# Fitting a minibinder to a gluconate 2-dehydrogenase subunit 3 family protein

This site mixes leucine, isoleucine and aromatic side chains with arginines, aspartates, threonines and a histidine. A binder has to cover the nonpolar surface while leaving the polar groups either paired or open to water. The target is a gluconate 2-dehydrogenase subunit 3 family protein from unclassified Flavobacteriaceae, and the binder is an 88-residue minibinder. All structures and outcomes here are computed rather than measured, and real binding may differ.

Target sequence: MKRRKAIQTITLGVGGFGLLNYCKSSPKAYHILEEKNQKLVALLTEAILPAKSEEFPTPESRMEFILNQIGGNMSEEDFEGYKQGLDTFQGLVERTFLKPYEALDYDIQNYTIQRALGHPGELGYFMRKNRQWSLRHFMTSERYMTEYLNYEFIPNRYLGCVSA

Starting binder: HSGEIIKGPLSKKQIEAEVEELGEDAIGVVRRALAESERLGPEFMTKEQAMDMAMIAVRRELAKEFADEKSREIIAERVRKELEKEFN

Folding the sequences together gives this model.
Amino acid sequence: MKRRKAIQTITLGVGGFGLLNYCKSSPKAYHILEEKNQKLVALLTEAILPAKSEEFPTPESRMEFILNQIGGNMSEEDFEGYKQGLDTFQGLVERTFLKPYEALDYDIQNYTIQRALGHPGELGYFMRKNRQWSLRHFMTSERYMTEYLNYEFIPNRYLGCVSA
Amino acid sequence: HSGEIIKGPLSKKQIEAEVEELGEDAIGVVRRALAESERLGPEFMTKEQAMDMAMIAVRRELAKEFADEKSREIIAERVRKELEKEFN
């Protein structure tokens, strides 16, 4: 059994390296989020920080951004923790309210998000990653970069001299 | 909402019926939330937080059916007292 992990990586000879990089890039089997779960993540991240894509256009949609983060920046261990946190969140909502998250009123949706954000385990990890990715995605908008970062990098207190 | 919203003040009998129904539902929500809190650990949700969450649901349900704010608040206060009696 432990050798199966080594056998899986045995294709790591010269050709195995290419296969490993190819498998990591192309199939991404270990980092694929099911479509139903993508819908849940989209609803959660929109509730946490609305994208307002017409007002703040971005190079990627919210879910395109998040899926790229999952595929490009997560170890297998972190992705498994994220999925376990997602399953935990889904289960706690369904067992508590006897209905899925999307059927809850927005006030209850917000309350469940807030409770999850503070949790130290995989539930909290899941929800904090959703918040982090929501914020990072929003910060990729040109309008955010222009309106907030330029203001932040030109402090009034340094304008003591006039350019000639 | 397009639903059938009751406009005027509720009678004593209507209030009692709503308190009984919503009280049962709210107790159920709190009981199940506390069971989830046992699974997740005590930092997930206290009894007071579970009751607060159930009352958000109660007030939302009341707002869907009843326009009269005073009637809604009477029902909500009585449901909250039932929760405190059940869980404190």

The binder's first helix lies against target L92, R95, T96 and F97. The following loop places binder F44 among target L92, R115, H119 and L123, and the second helix meets the target from D105 to Y111. Each mutant is made from the working design, the best so far, and compared with it.

## 1. E to D at position 36

This mutant ranks far lower than the starting binder. Binder E36, in the first helix, rests against target L92 and forms a salt bridge with target R95. With aspartate, the binder cannot be placed reliably. The charge is unchanged, so the shorter reach is the likely problem.

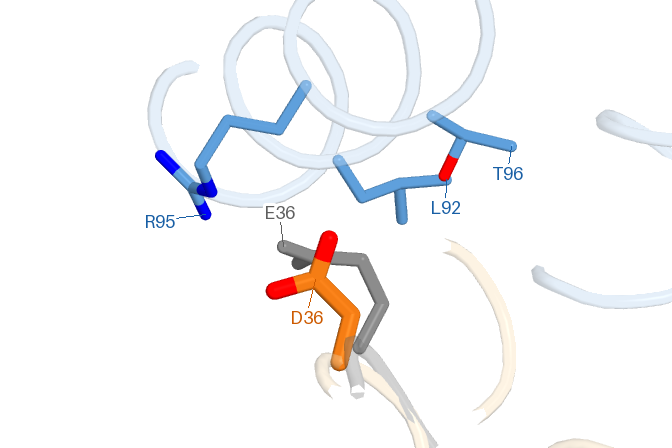
E to D at position 36, overlaid on the earlier pose, with the old side chain gray, the new one orange and target L92, R95 and T96 blue. Dashes in these pictures mark polar contacts in a single prediction; the text goes by what most predictions agree on, which may be fewer bonds.

## 2. L to M at position 40

Computed binding goes down. Binder L40, in the first helix, touches target H119 and L123, and its backbone hydrogen-bonds to that histidine. Methionine keeps all of this and also reaches target T88, so the contacts do not explain the drop.

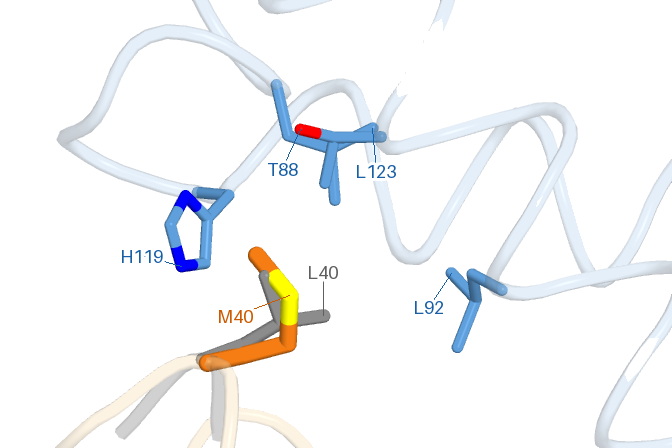
L to M at position 40, with target T88, L92, H119 and L123.

## 3. I to W at position 56

The replacement is predicted to be very damaging. From the second helix, isoleucine and tryptophan both meet target D107, I108 and Y111, but binder M45 loses its contact with target R115. The bulky ring may shift the binder without finding new partners.

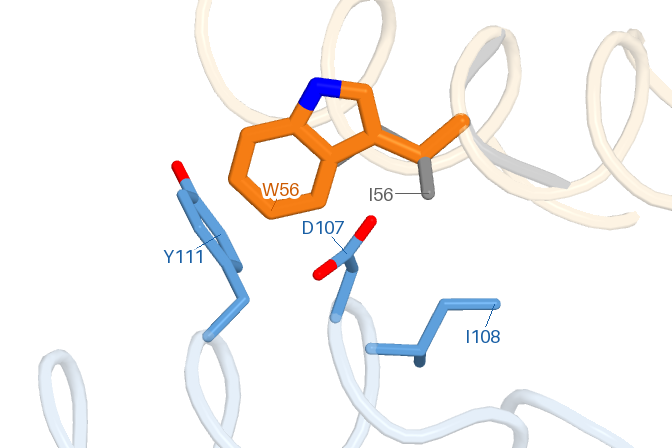
I to W at position 56, with the old binder overlaid on the new pose beside target D107, I108 and Y111.

## 4. A to E at position 33

The mutant is predicted to bind much worse. Binder A33, in the first helix, only grazes target T96, and glutamate there leaves the complex uncertain. There may be too little room or water for a larger, charged group.

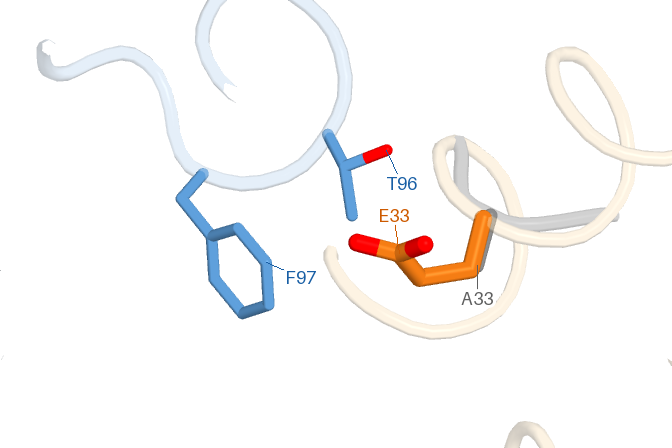
A to E at position 33, overlaid on the earlier pose near target T96 and F97.

## 5. F to L at position 44, M to I at position 53

Together these rank far lower, and no dependable pose emerges. Binder F44 normally nestles among target L92, R115, H119 and L123, while binder M53 lies against target F97 and Y111. Both replacements stay nonpolar, which suggests that shape matters, but either could be responsible.

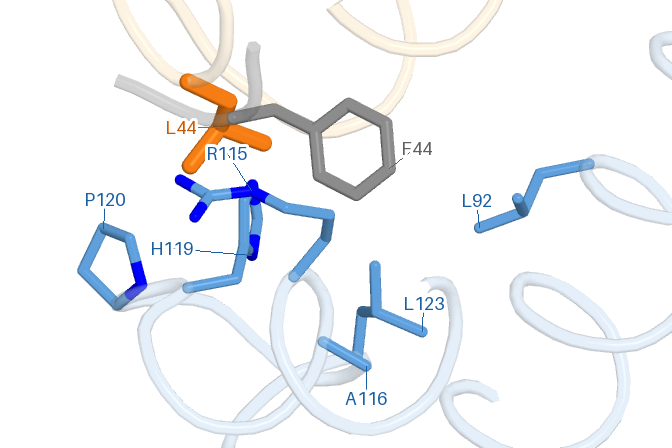
F to L at position 44, overlaid on the earlier pose among target L92, R115, H119 and L123.

## 6. R to D at position 39, Q to W at position 49

Computed binding falls sharply. Binder R39 sits near the like charge of target R95, and binder Q49 has a backbone hydrogen bond with target Y111. Aspartate might be expected to relieve the repulsion, yet the mutant has no reliable placement. Its effect cannot be separated from that of the large tryptophan.

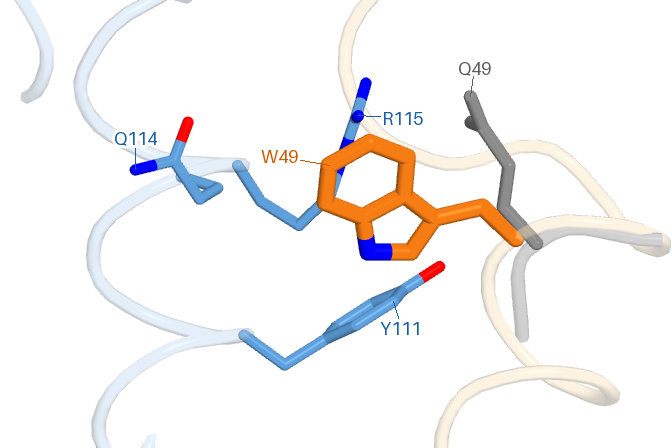
Q to W at position 49, overlaid on the earlier pose near target Y111, Q114 and R115.

## 7. P to S at position 42, A to L at position 57

The pair is predicted to be advantageous, and both replacements enter the working design. In the binder loop, P42 has no steady partner, whereas S42 hydrogen-bonds to target H119. In the second helix, leucine keeps alanine's contact with target I108 and offers more nonpolar surface.

Elsewhere, binder R39 settles against target R95, and binder L40 loses its backbone hydrogen bond to target H119. The serine's bond, fuller packing by the leucine, or both could account for the gain.

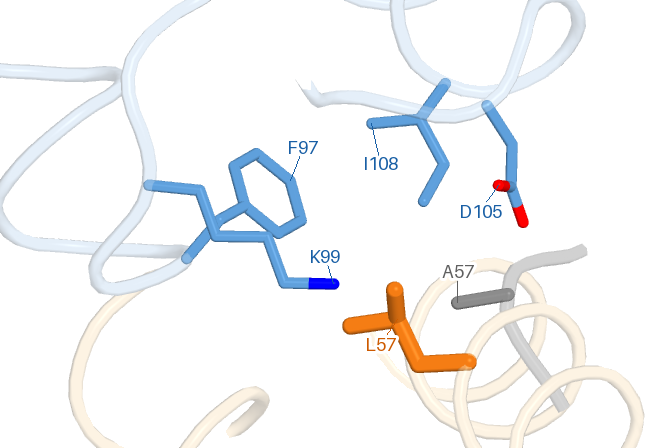
A to L at position 57, with target F97, K99, D105 and I108.

## 8. E to A at position 36

This mutant ranks below the new working design. Alanine only brushes target L92 and T96, and the salt bridge to target R95 is gone. As with aspartate, the result suggests a need for glutamate's combination of length and charge.

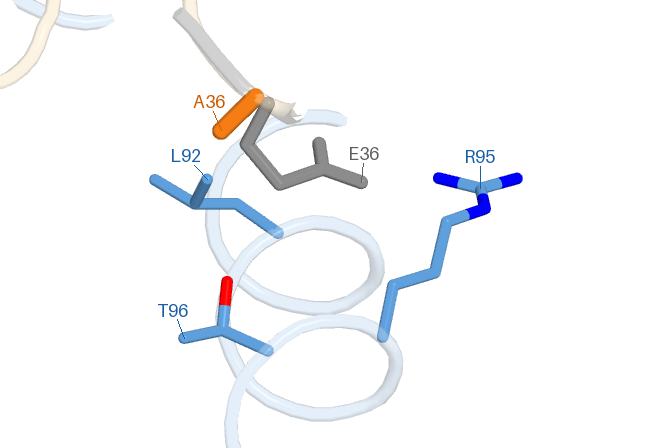
E to A at position 36, with target L92, R95 and T96.

## 9. L to K at position 40

Predicted binding is much worse. Binder L40 leans on target H119, while lysine gives up that contact and scarcely reaches target T88. Since methionine also ranks lower, a compact, branched nonpolar side chain seems to fit better than a long, flexible one, and charge may add to the cost.

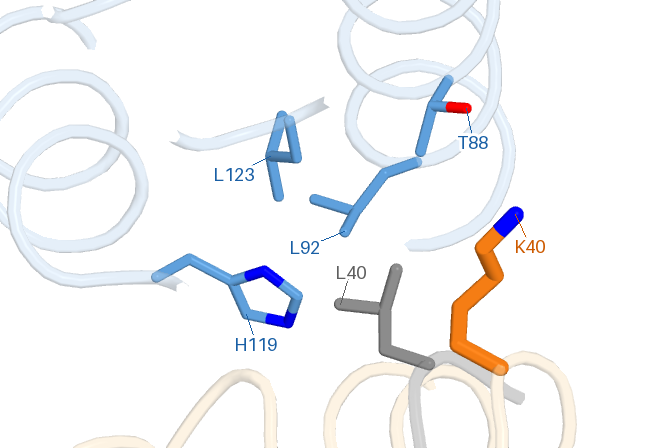
L to K at position 40, with target T88, L92, H119 and L123.

## 10. R to A at position 32, F to Y at position 44

The combination is predicted to be strongly damaging. Binder R32, in the first helix, hydrogen-bonds to the backbone of target R95 and T96 and extends to target L98. Alanine retains only packing against target T96.

Binder Y44 stays against target L92, R115 and L123, but lacks phenylalanine's contacts with target T112 and A116 and the backbone hydrogen bond with target R115. Binder V29 also leaves target F97. This mutant alone cannot show which loss matters most.

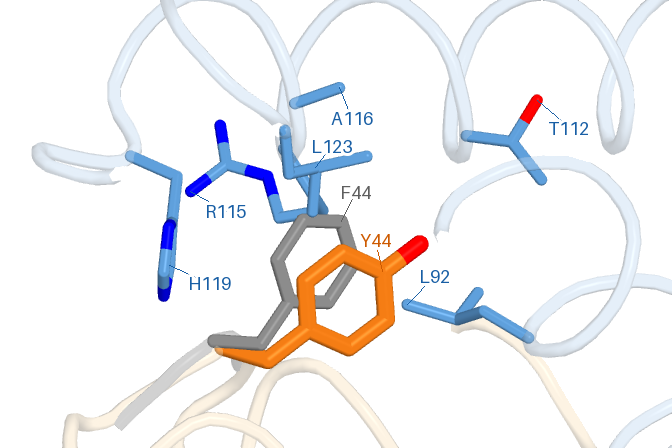
F to Y at position 44, with the old binder overlaid on the new pose among target L92, T112, R115, A116 and L123.

## 11. E to T at position 36, R to Y at position 39

Computed binding goes far down. Binder T36 touches target L92 and hydrogen-bonds to target T96, while binder Y39 lies against target R95 without charge repulsion. However, the salt bridge disappears, binder R32 loses its bond to the target R95 backbone, and binder V29 parts from target F97. Losing glutamate plausibly contributes, though tyrosine may too.

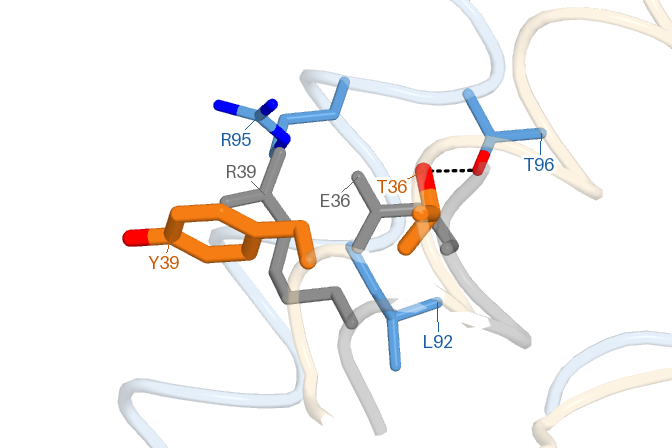
E to T at position 36 and R to Y at position 39, with target L92, R95 and T96.

## 12. R to L at position 32

The mutant ranks far lower, and its position on the target is uncertain. A leucine side chain cannot donate arginine's hydrogen bonds to the backbone of target R95 and T96. Nonpolar bulk appears to be a poor substitute for them.

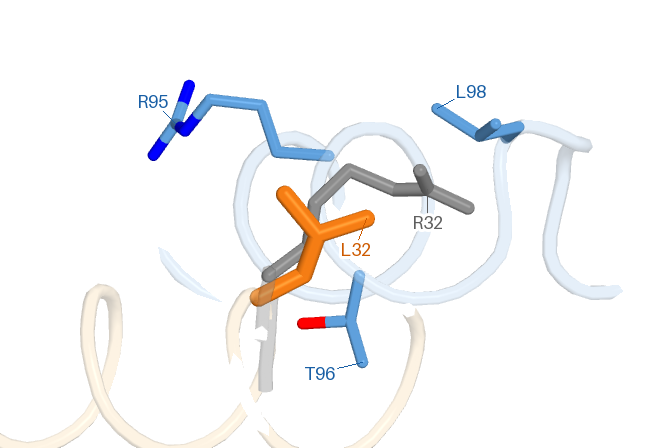
R to L at position 32, with target R95, T96 and L98.

## 13. R to P at position 32, F to Y at position 44

This pair is predicted to bind far worse and yields no trustworthy complex. Proline removes arginine's hydrogen bonds to the target backbone and may also distort the first helix. Tyrosine adds a hydroxyl to the ring beside target L92 and L123, and its share of the loss is not isolated here.

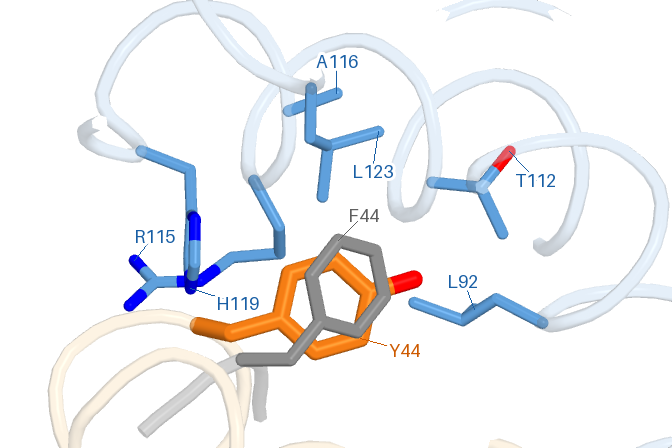
F to Y at position 44, overlaid on the earlier pose among target L92, R115, A116 and L123.

## 14. F to E at position 44

Computed binding drops steeply, leaving no well-defined pose. Binder F44 occupies a largely nonpolar pocket formed by target L92, T112, R115, A116 and L123. Glutamate removes the ring and probably pays heavily to bury its charge, even with an arginine nearby.

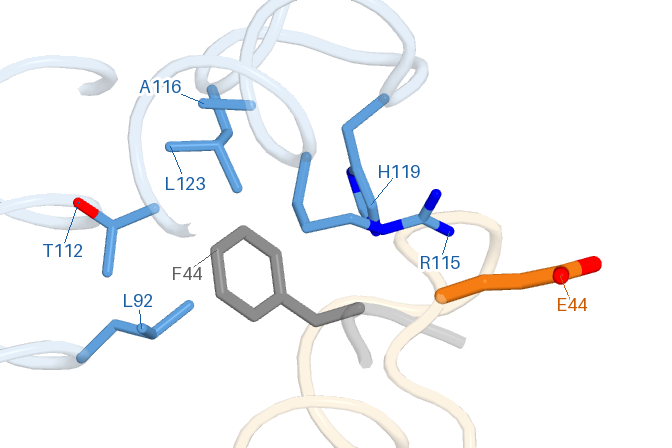
F to E at position 44, overlaid on the earlier pose among target L92, T112, R115, A116 and L123.

## 15. R to A at position 39, I to W at position 56

The double mutant ranks much lower. Binder A39 sheds both the repulsion and the contact with target R95. Binder W56 keeps target D107 and I108 but loses target D105. Mutant 3 makes tryptophan a likely cause, without ruling out a cost from alanine.

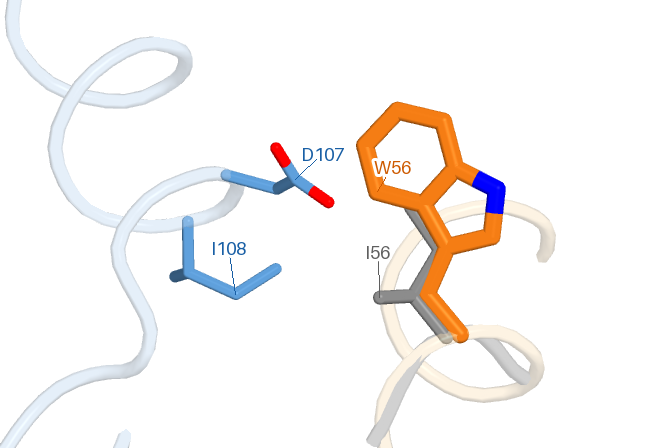
I to W at position 56, with the old binder overlaid on the new pose beside target D107 and I108.

## 16. F to Y at position 44

The replacement is predicted to be tolerated, ranking about level, and the working design keeps phenylalanine. Tyrosine holds on to target L92, R115 and L123, while the contacts with target T112 and A116 and the backbone bond with target R115 lapse. An aromatic ring appears sufficient, which points to the replacements of binder R32 as the main cause of damage in mutants 10 and 13.

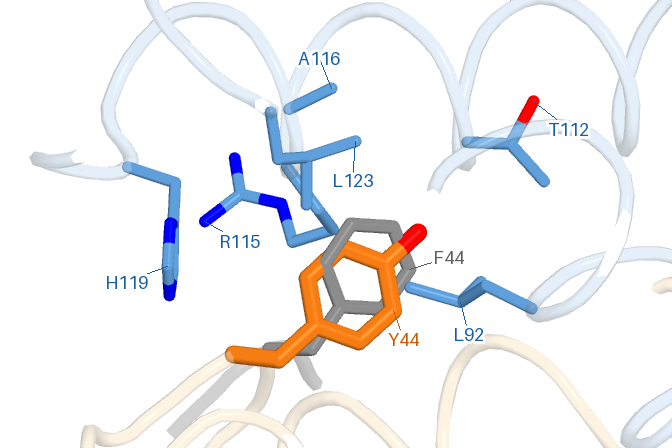
F to Y at position 44, with target L92, T112, R115, A116 and L123.

## 17. R to K at position 31

Computed binding is essentially unchanged, and the replacement is not carried forward. Neither side chain makes steady contact with the target from this first-helix position, and the positive charge is conserved.

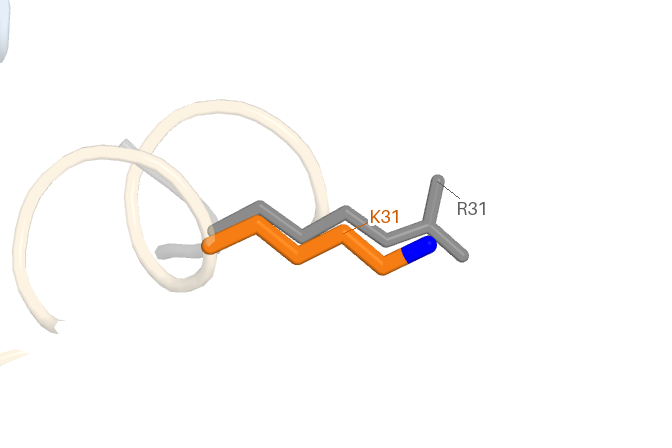
R to K at position 31, with no target residue close enough to be drawn.

## 18. V to F at position 29

This mutant is predicted to bind better and becomes the working design. Binder V29, in the first helix, touches target F97, whereas phenylalanine covers target T96 as well. Binder S42 gains a backbone hydrogen bond with target H119, and binder R60 reaches target I108.

In exchange, binder R32 no longer packs against target T96, and binder I56 leaves target D107 and I108. The broader ring probably covers its patch better, although these shifts may contribute.

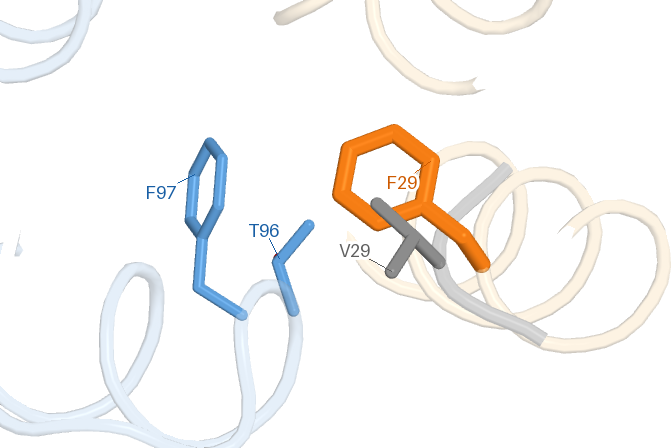
V to F at position 29, with target T96 and F97.

## The final design

Mutant 18 is the best overall and ranks far higher than the start, with a confidently predicted interface. It carries V to F at position 29, P to S at position 42 and A to L at position 57.

Final binder: HSGEIIKGPLSKKQIEAEVEELGEDAIGFVRRALAESERLGSEFMTKEQAMDMAMILVRRELAKEFADEKSREIIAERVRKELEKEFN

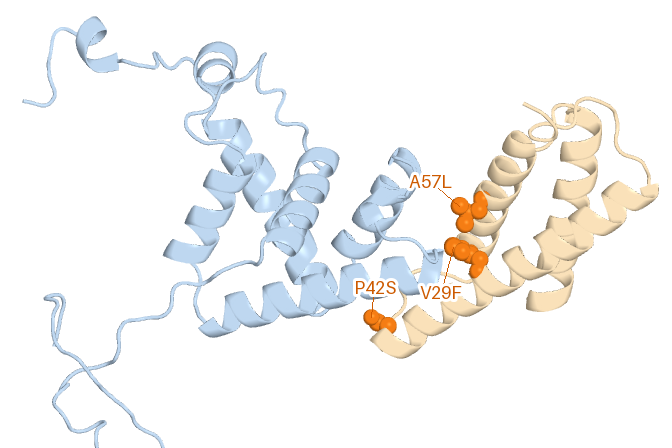
The final complex, with the target pale blue, the binder pale orange and side chains that differ from the start as orange spheres.

## What this target wants from a binder

The predictions favor an interface built on binder positions 32, 36 and 44. Position 32 calls for arginine to hydrogen-bond to the backbone of target R95 and T96. Position 36 calls for glutamate to bridge to target R95. Position 44 calls for phenylalanine or tyrosine among target L92, R115 and L123.

Around these, the predictions favor binder F29 over target T96 and F97, and binder L40 against target H119. Binder S42 and L57 are favored as a pair, ending up against target H119 and F97 respectively. In the final model, binder M53 adds nonpolar packing and binder R60 forms salt bridges with target D105 and D107, though neither is tested alone.

The predictions argue against shortening binder E36, removing the hydrogen-bond donors of binder R32, or placing tryptophan at position 56. They also disfavor methionine or lysine at position 40 and glutamate at positions 33 and 44.